# A helical minibinder for a mycobacterial anti-sigma factor antagonist

Target, an anti-sigma factor antagonist from Mycobacterium sp.: MPPLTVSEDQVQDAVVVRVAGDLDAASADALRTGLRGALPGAAQQPSRLLVVDLTEVSYFGSAGLNAMLDCRDEAAAQHVTMTLVAKHPVVTRPIEVTGLGDVLPVHPTVAAALEGTGPPG

Starting binder, 91 residues: SELARTAASQARRLQGLVAEVDRLERRGPEDVKAIQDLRNMLAEAQSLIDQAAAVSGDPPRTRKLQTEIGDLLELIRQVAKILREEIEARQ

Predicted starting complex, target first:
Amino acid sequence: MPPLTVSEDQVQDAVVVRVAGDLDAASADALRTGLRGALPGAAQQPSRLLVVDLTEVSYFGSAGLNAMLDCRDEAAAQHVTMTLVAKHPVVTRPIEVTGLGDVLPVHPTVAAALEGTGPPG
Amino acid sequence: SELARTAASQARRLQGLVAEVDRLERRGPEDVKAIQDLRNMLAEAQSLIDQAAAVSGDPPRTRKLQTEIGDLLELIRQVAKILREEIEARQ
């Protein structure tokens, strides 16, 4: 079984979900569960921001993108802005080649995501 | 067989998505890049379907490719849905 870890943290006024491992068909449901669990907390913060930190992700395919889009839809329904953090092409390239950069904004660091998406923290 | 039924279902699903992208192109002709991205993904899905057919004598490899195909077809559906909603919001 591929190891995926999902943990939740709070940085300033944002909920940060940190993901490590492979985002594939076997792990997509664990990712969905972790992101869905973080939404109520994000909705209660002034920023209403959910940051998904993918810095430690080692594989990111169509199943992971599907899970991100599902969570984006759920977040929007709760008026939560979702943004991603990644530097490595293992994450950034799949988003680029599918044309999803406008709906799944990617920042290089959590600090940049906090400055670039919602009310300043 | 299960693998053959899945292959037939995925081929039909791909053809349905091709038809949907054709409809989106007609409705939103200014969305050139988004349509091209969808067509590239459709071409990739077809390539994976062809690869799965080529290894059909190896069920574990076929199943793995069919999982990849299924995930890609779902992604194409979601991206197409996003584009359709954007077009509708402008009209």

The site on the target has a helical stretch carrying Ser62, Ala63, Leu65, Asn66, Leu69, Asp70 and Asp73. Glu96, Val97 and Thr98 lie in another helical segment, and loops contribute Ala25, Gly99, Leu100 and Val103.

The starting binder meets it with two helices. From helix 2, Asp37 and Met41 rest on target Thr98. Along helix 3, Asp71, Glu74, Leu75 and Gln78 gather around target Asn66, while Val79 and Ile82 reach target Leu100 and Val103, respectively.

All structures and binding outcomes here come from computation, not measurement. Each mutant is built from and compared with the template, meaning the best design so far. Mutations always refer to the binder.

## 1. Ile69Thr + Gln78Arg

Q: What happens when helix 3 takes Ile69Thr + Gln78Arg?

A: This mutant is predicted to bind far more tightly and becomes the template. Gln78 hydrogen-bonds to target Asn66 and lies against target Leu69. Arg78 keeps the Leu69 contact, hydrogen-bonds to the backbone of both residues, and forms salt bridges with target Asp70 and Asp73. A long, positive side chain suits this acidic patch. Binder position 69 has no lasting target contact as either Ile or Thr, so Arg78 is the likelier cause, although neither mutation is tested alone.

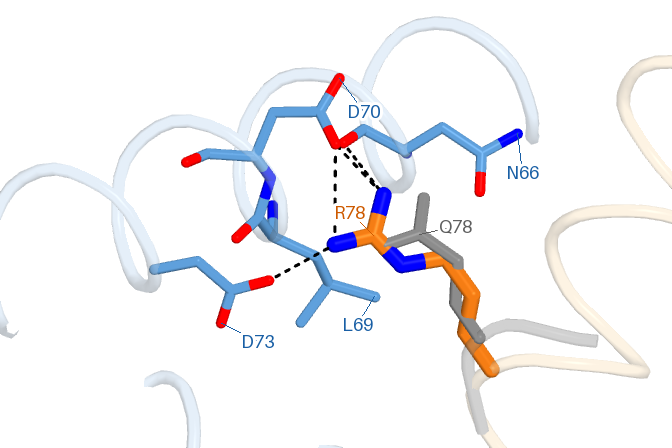
Gln78Arg, with the old side chain in gray, the new one in orange, and target Asn66, Leu69, Asp70 and Asp73 in blue. Here and below, any dashes link polar atoms that lie close in one sampled model; the discussion ignores those that don't recur across predictions.

## 2. Leu75Asp

Q: How does Leu75Asp, in helix 3, affect the design?

A: Predicted binding is much weaker, so the template stays. Leu75 nestles against target Ser62 and Leu65, and its backbone hydrogen-bonds to target Asn66. With Asp there, the binder cannot be placed reliably. Burying a short, charged group beside a leucine probably costs both hydrophobic contact and the water that stabilizes the charge.

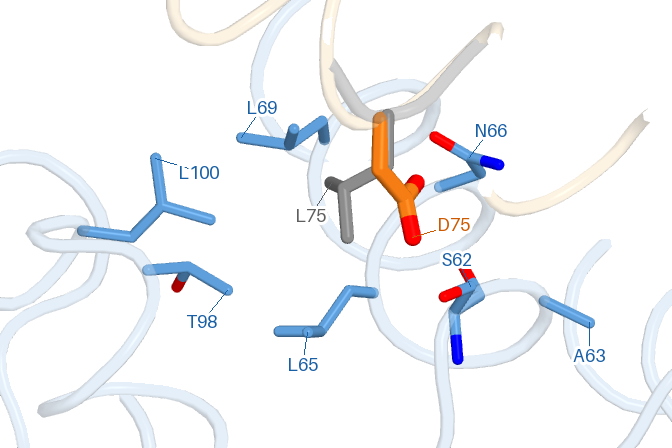
Leu75Asp overlaid on the template's pose, near target Ser62, Leu65 and Asn66.

## 3. Val79Leu

Q: What does Val79Leu do, one turn farther along helix 3?

A: The mutant is predicted to bind much more weakly and is dropped. Val79 sits against target Leu100, whereas Leu79 only grazes target Leu69, Thr98 and Leu100. Both side chains are hydrophobic, so shape is the likely issue: leucine is longer and branches farther from the backbone, and seems unable to settle where valine does.

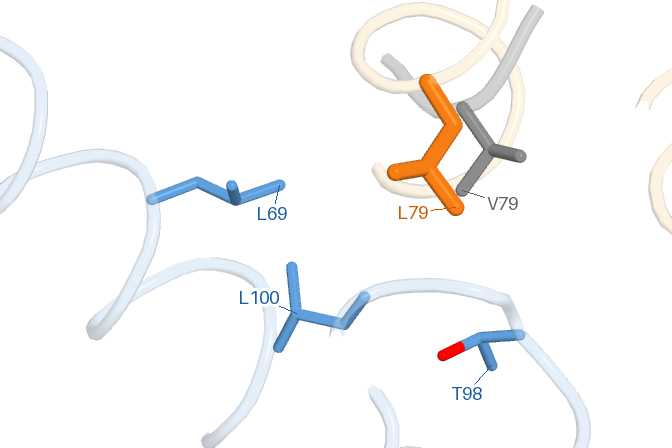
Val79Leu beside target Leu69, Thr98 and Leu100.

## 4. Glu74Gly

Q: What follows from Glu74Gly in helix 3?

A: Much weaker binding is predicted, and the template keeps Glu74. The glutamate leans on target Asn66, which glycine scarcely reaches. Glycine also makes a helix more flexible, so the loss may reflect a less stable helix as well as the missing side chain.

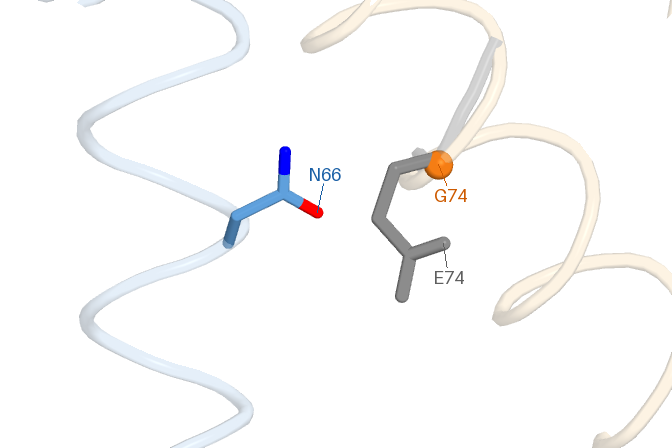
Glu74Gly next to target Asn66.

## 5. Arg78Tyr

Q: How does the binder respond to Arg78Tyr?

A: It is predicted to bind far more weakly, and Arg78 stays. No dependable bound structure emerges for the mutant. Tyrosine cannot reproduce the salt bridges to target Asp70 and Asp73, and its rigid ring may fit poorly where arginine's flexible chain runs over target Leu69.

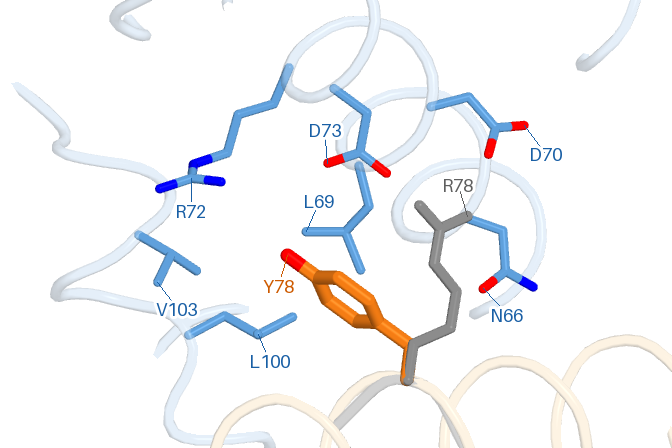
Arg78Tyr overlaid on the template's pose, near target Asn66, Leu69, Asp70 and Asp73.

## 6. Glu74Ala + Arg78Asn

Q: What comes of Glu74Ala + Arg78Asn, on neighbouring turns of helix 3?

A: The pair is predicted to bind much more weakly and is set aside. Ala74 has little of glutamate's contact with target Asn66. Asn78 hydrogen-bonds to Asn66 but gives up arginine's contacts with target Leu69, Asp70 and Asp73. Both shorter side chains leave target surface uncovered, and their shares of the loss cannot be separated.

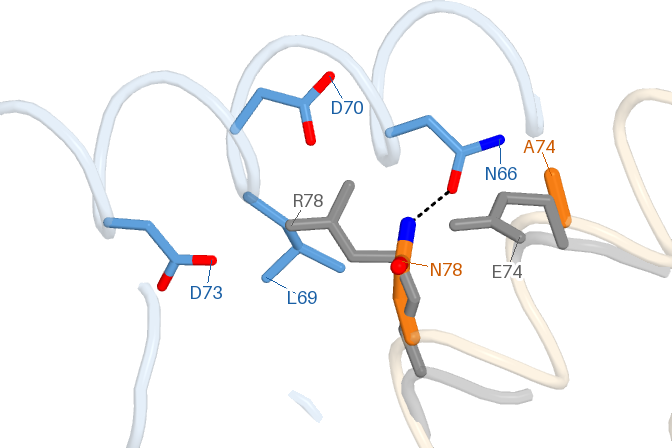
Glu74Ala + Arg78Asn with target Asn66, Leu69, Asp70 and Asp73.

## 7. Leu75Arg + Ile82Pro

Q: Where does Leu75Arg + Ile82Pro leave the design?

A: Far weaker binding is predicted, with no change of template. Leu75 normally meets target Ser62 and Leu65, and Ile82 meets target Val103, but the mutant has no trustworthy placement. Arginine brings bulk and charge to a hydrophobic contact, while proline breaks the backbone hydrogen bonding of helix 3. Either could be enough.

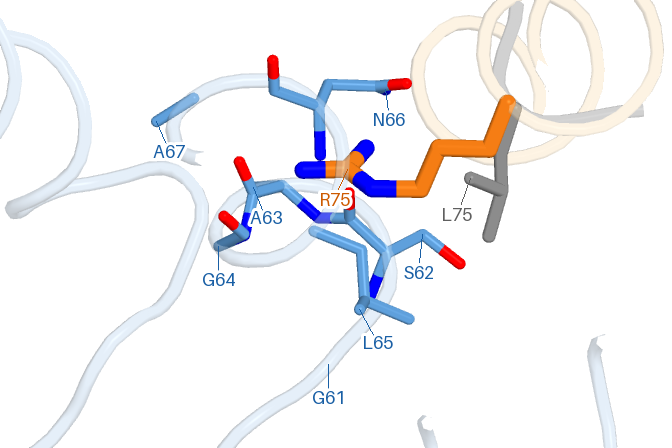
Leu75Arg overlaid on the template's pose, near target Ser62, Leu65 and Asn66.

## 8. Glu74Asn + Leu75Thr

Q: What is the effect of the adjacent mutations Glu74Asn + Leu75Thr?

A: This mutant is predicted to bind much more weakly and is not kept. Its position on the target is uncertain, so no new contacts can be described. Threonine is shorter and more polar than leucine and probably covers target Leu65 poorly. Asn74 may add to the loss by altering the contact with target Asn66 or by favouring a helix less than glutamate does.

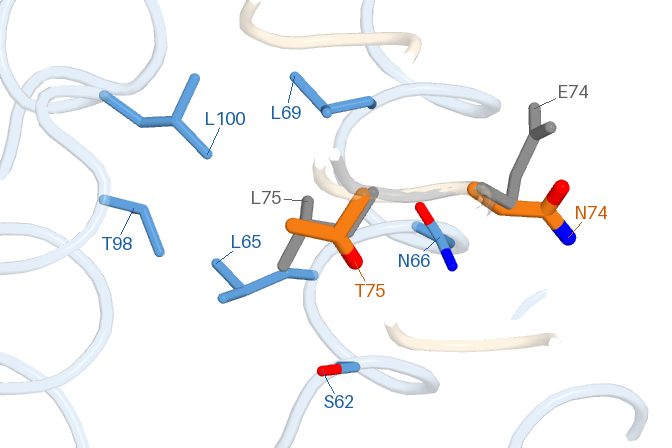
Glu74Asn + Leu75Thr overlaid on the template's pose, near target Ser62, Leu65 and Asn66.

## 9. Asp37Arg

Q: How does Asp37Arg, in helix 2, fare?

A: The mutant is predicted to bind more tightly and takes over as the template, carrying Thr69 and Arg78 with it. In the previous template, Asp37 only brushes target Val97, Thr98 and Gly99, whereas Arg37 lies against them. Greater reach is a plausible reason. Removing a negative charge from the vicinity of target Glu96 may also help, though no salt bridge appears.

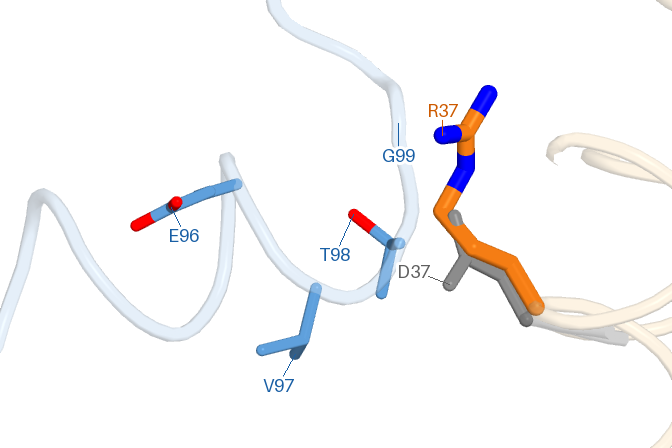
Asp37Arg beside target Glu96, Val97, Thr98 and Gly99.

## 10. Glu74Val + Arg78Lys

Q: What results from Glu74Val + Arg78Lys?

A: Predicted binding is about the same, so the template stands. Val74 maintains the contact with target Asn66. Lys78 lies against target Asn66 and Leu69 and keeps the salt bridge to Asp70, but lacks arginine's link to Asp73 and its hydrogen bonds to the target backbone. Binder Leu75 also regains a backbone hydrogen bond to Asn66 that the current template lacks. A long, positive side chain thus seems to preserve what matters at 78, at least alongside Val74.

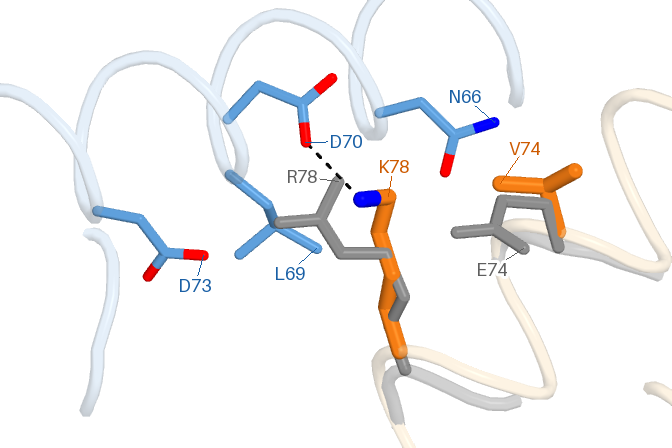
Glu74Val + Arg78Lys with target Asn66, Leu69, Asp70 and Asp73.

## 11. Glu74Thr

Q: What does Glu74Thr do by itself?

A: It leaves predicted binding essentially unchanged and is not adopted. Threonine rests on target Asn66, as glutamate does. This contact apparently needs neither a negative charge nor a long side chain.

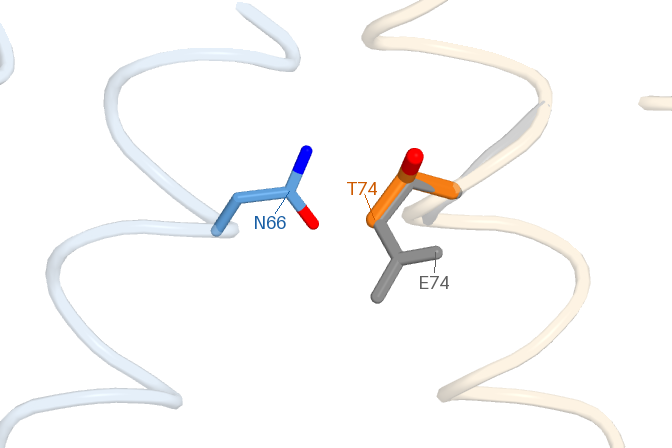
Glu74Thr next to target Asn66.

## 12. Arg37Gln

Q: What happens with Arg37Gln in helix 2?

A: The mutant is predicted to bind about as tightly as the template, which retains Arg37. Gln37 keeps the contact with target Val97 and trades those with Thr98 and Gly99 for a hydrogen bond to the backbone of target Glu96. A positive charge therefore looks optional. Glutamine and arginine both reach farther than aspartate and lack its negative charge, and either feature could explain their advantage.

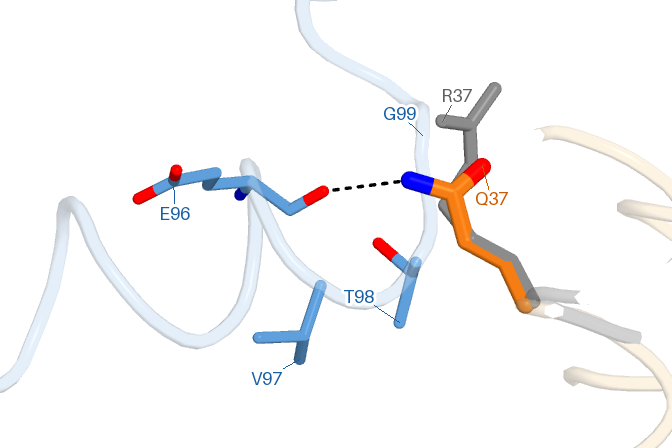
Arg37Gln beside target Glu96, Val97, Thr98 and Gly99.

## 13. Glu74Tyr

Q: How does Glu74Tyr compare with the template?

A: The prediction shows no real change in binding, and Glu74 remains. Tyrosine also lies against target Asn66, but its ring picks up no additional partner. The position seems to have room for bulk without rewarding it.

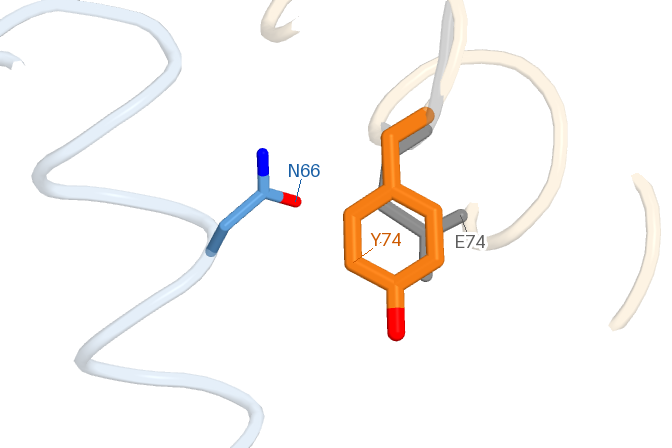
Glu74Tyr next to target Asn66.

## 14. Leu75Phe + Arg78Glu

Q: What is the outcome of Leu75Phe + Arg78Glu?

A: The binder is predicted to bind far more weakly, and both mutations are discarded. The modelling finds no convincing complex. Glu78 replaces a partner for target Asp70 and Asp73 with a charge expected to repel them. Phe75 is still hydrophobic but may crowd target Ser62 and Leu65. Given the accompanying charge reversal, this mutant says little about phenylalanine alone.

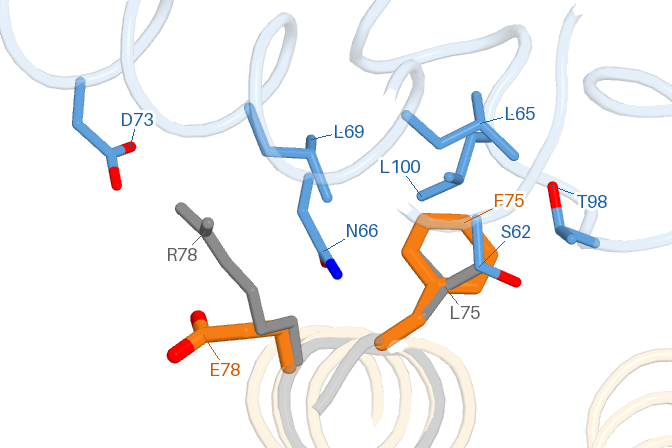
Leu75Phe + Arg78Glu overlaid on the template's pose, near target Ser62, Leu65, Leu69 and Asp73.

## 15. Leu75Glu + Val79Leu

Q: How does helix 3 respond to Leu75Glu + Val79Leu?

A: Much weaker binding is predicted, so the template holds. The mutant cannot be positioned with confidence. Val79Leu already disturbs the contact with target Leu100 on its own. Glu75 puts an acid where leucine meets target Leu65, probably a further penalty given the result for Asp75.

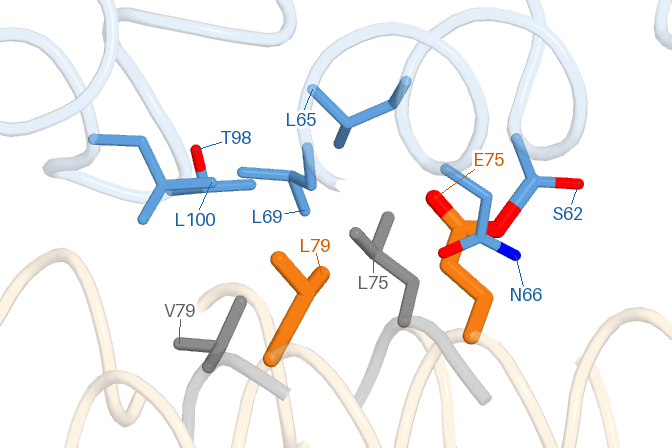
Leu75Glu + Val79Leu with target Ser62, Leu65, Leu69 and Leu100.

## 16. Glu74Leu

Q: What difference does Glu74Leu make?

A: Predicted binding stays level with the template's, and the mutation is not carried forward. Leucine takes over glutamate's contact with target Asn66. Acidic, polar, aromatic and aliphatic side chains all serve here, suggesting that covering Asn66 matters more than the chemistry used.

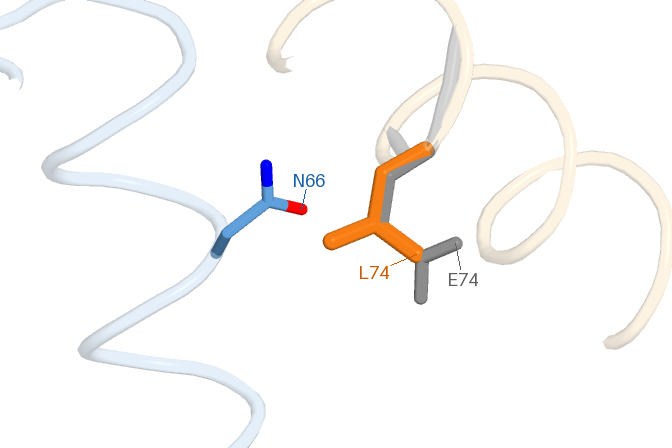
Glu74Leu next to target Asn66.

## 17. Arg37Gln + Ser47Asp

Q: What happens when helix 2 carries Arg37Gln + Ser47Asp?

A: This mutant is predicted to bind about as well as the template, which stays in place. Gln37 again exchanges arginine's contacts with target Thr98 and Gly99 for a hydrogen bond to the Glu96 backbone, while staying on Val97. Binder position 47 makes no persistent target contact before or after. Since Arg37Gln alone is also neutral, Ser47Asp appears to have little effect.

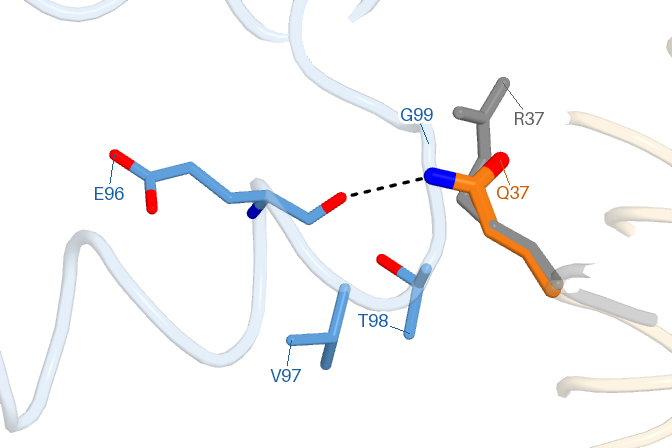
Arg37Gln with target Glu96, Val97, Thr98 and Gly99.

## 18. Asp71Thr + Glu74Ile

Q: How does Asp71Thr + Glu74Ile, in helix 3, turn out?

A: The pair is predicted to bind much more weakly and is left behind. Thr71 keeps the backbone hydrogen bond to target Asn66 but loses aspartate's contacts with target Ser62 and Ala63. Ile74 only skims Asn66, and farther along, binder Ile82 loses target Val103, hinting that the helix shifts. The tolerance of position 74 for similar side chains casts suspicion on Thr71, but neither mutation is isolated.

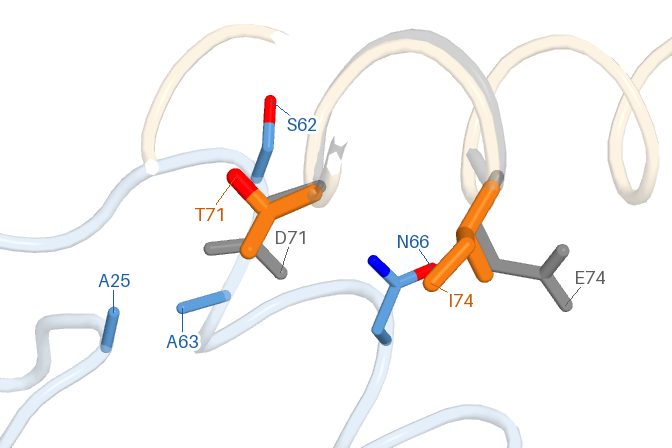
Asp71Thr + Glu74Ile with target Ala25, Ser62, Ala63 and Asn66.

## 19. Leu72Trp + Glu74Pro

Q: What does Leu72Trp + Glu74Pro do to the design?

A: Binding is predicted to be far weaker, and the template is unchanged. Binder Leu72 has only a glancing contact with target Ser62, and Glu74 rests on target Asn66. The mutant yields no reliable arrangement. Proline may kink helix 3 in the middle of the interface, and the large tryptophan could also disturb its surroundings.

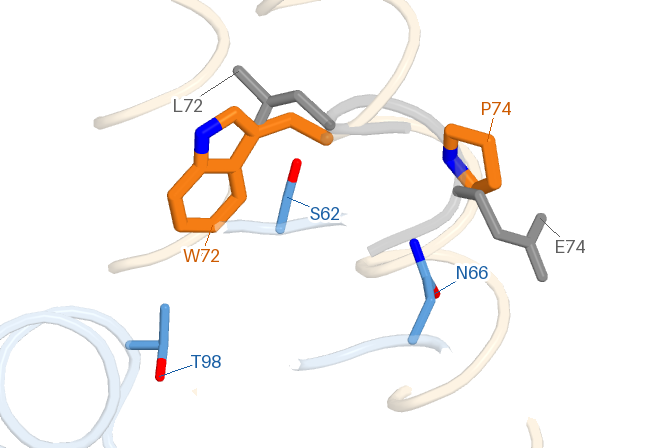
Leu72Trp + Glu74Pro with target Ser62, Asn66 and Thr98.

## The best design and what the target wants

The best design is mutant 9, carrying Asp37Arg + Ile69Thr + Gln78Arg. It is predicted to bind far more tightly than the starting binder, with a confidently modelled interface.

Final sequence: SELARTAASQARRLQGLVAEVDRLERRGPEDVKAIQRLRNMLAEAQSLIDQAAAVSGDPPRTRKLQTETGDLLELIRRVAKILREEIEARQ

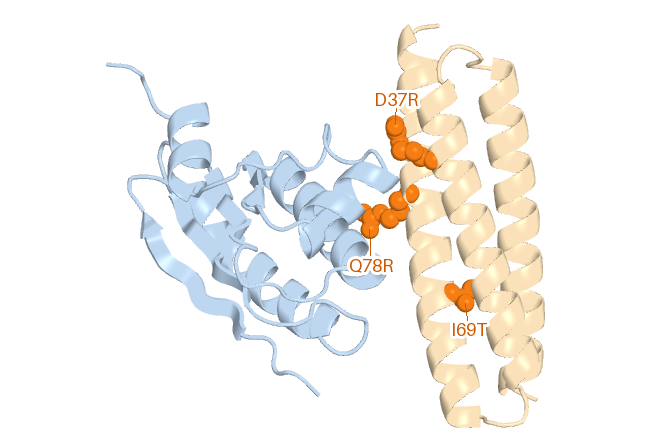
The whole final complex, with the target in pale blue, the binder in pale orange, and side chains that differ from the start as orange spheres.

The predictions favour an intact helix 3 that combines close hydrophobic fit with a well-placed positive charge. Binder position 78 wants a long, basic side chain that crosses target Leu69 to reach Asp70 and, with arginine, Asp73. Lysine also serves, though it is tested only with Val74. Leu75 against target Ser62 and Leu65, and Val79 against target Leu100, are best retained: every mutant that alters either is predicted to bind much more weakly.

On helix 2, the predictions favour arginine or glutamine over aspartate at 37, beside target Val97. Position 74 needs to cover target Asn66 but accepts varied chemistry. Asp71 on target Ser62 and Ala63, and Ile82 on target Val103, are sensible to keep, though each is changed only in a pair. Met41, on target Thr98, is untested.

The changes to avoid, on these predictions, are a charge at 75, leucine at 79, glycine at 74 and loss of the positive charge at 78. Proline within helix 3 also looks risky, although that evidence comes only from paired mutations.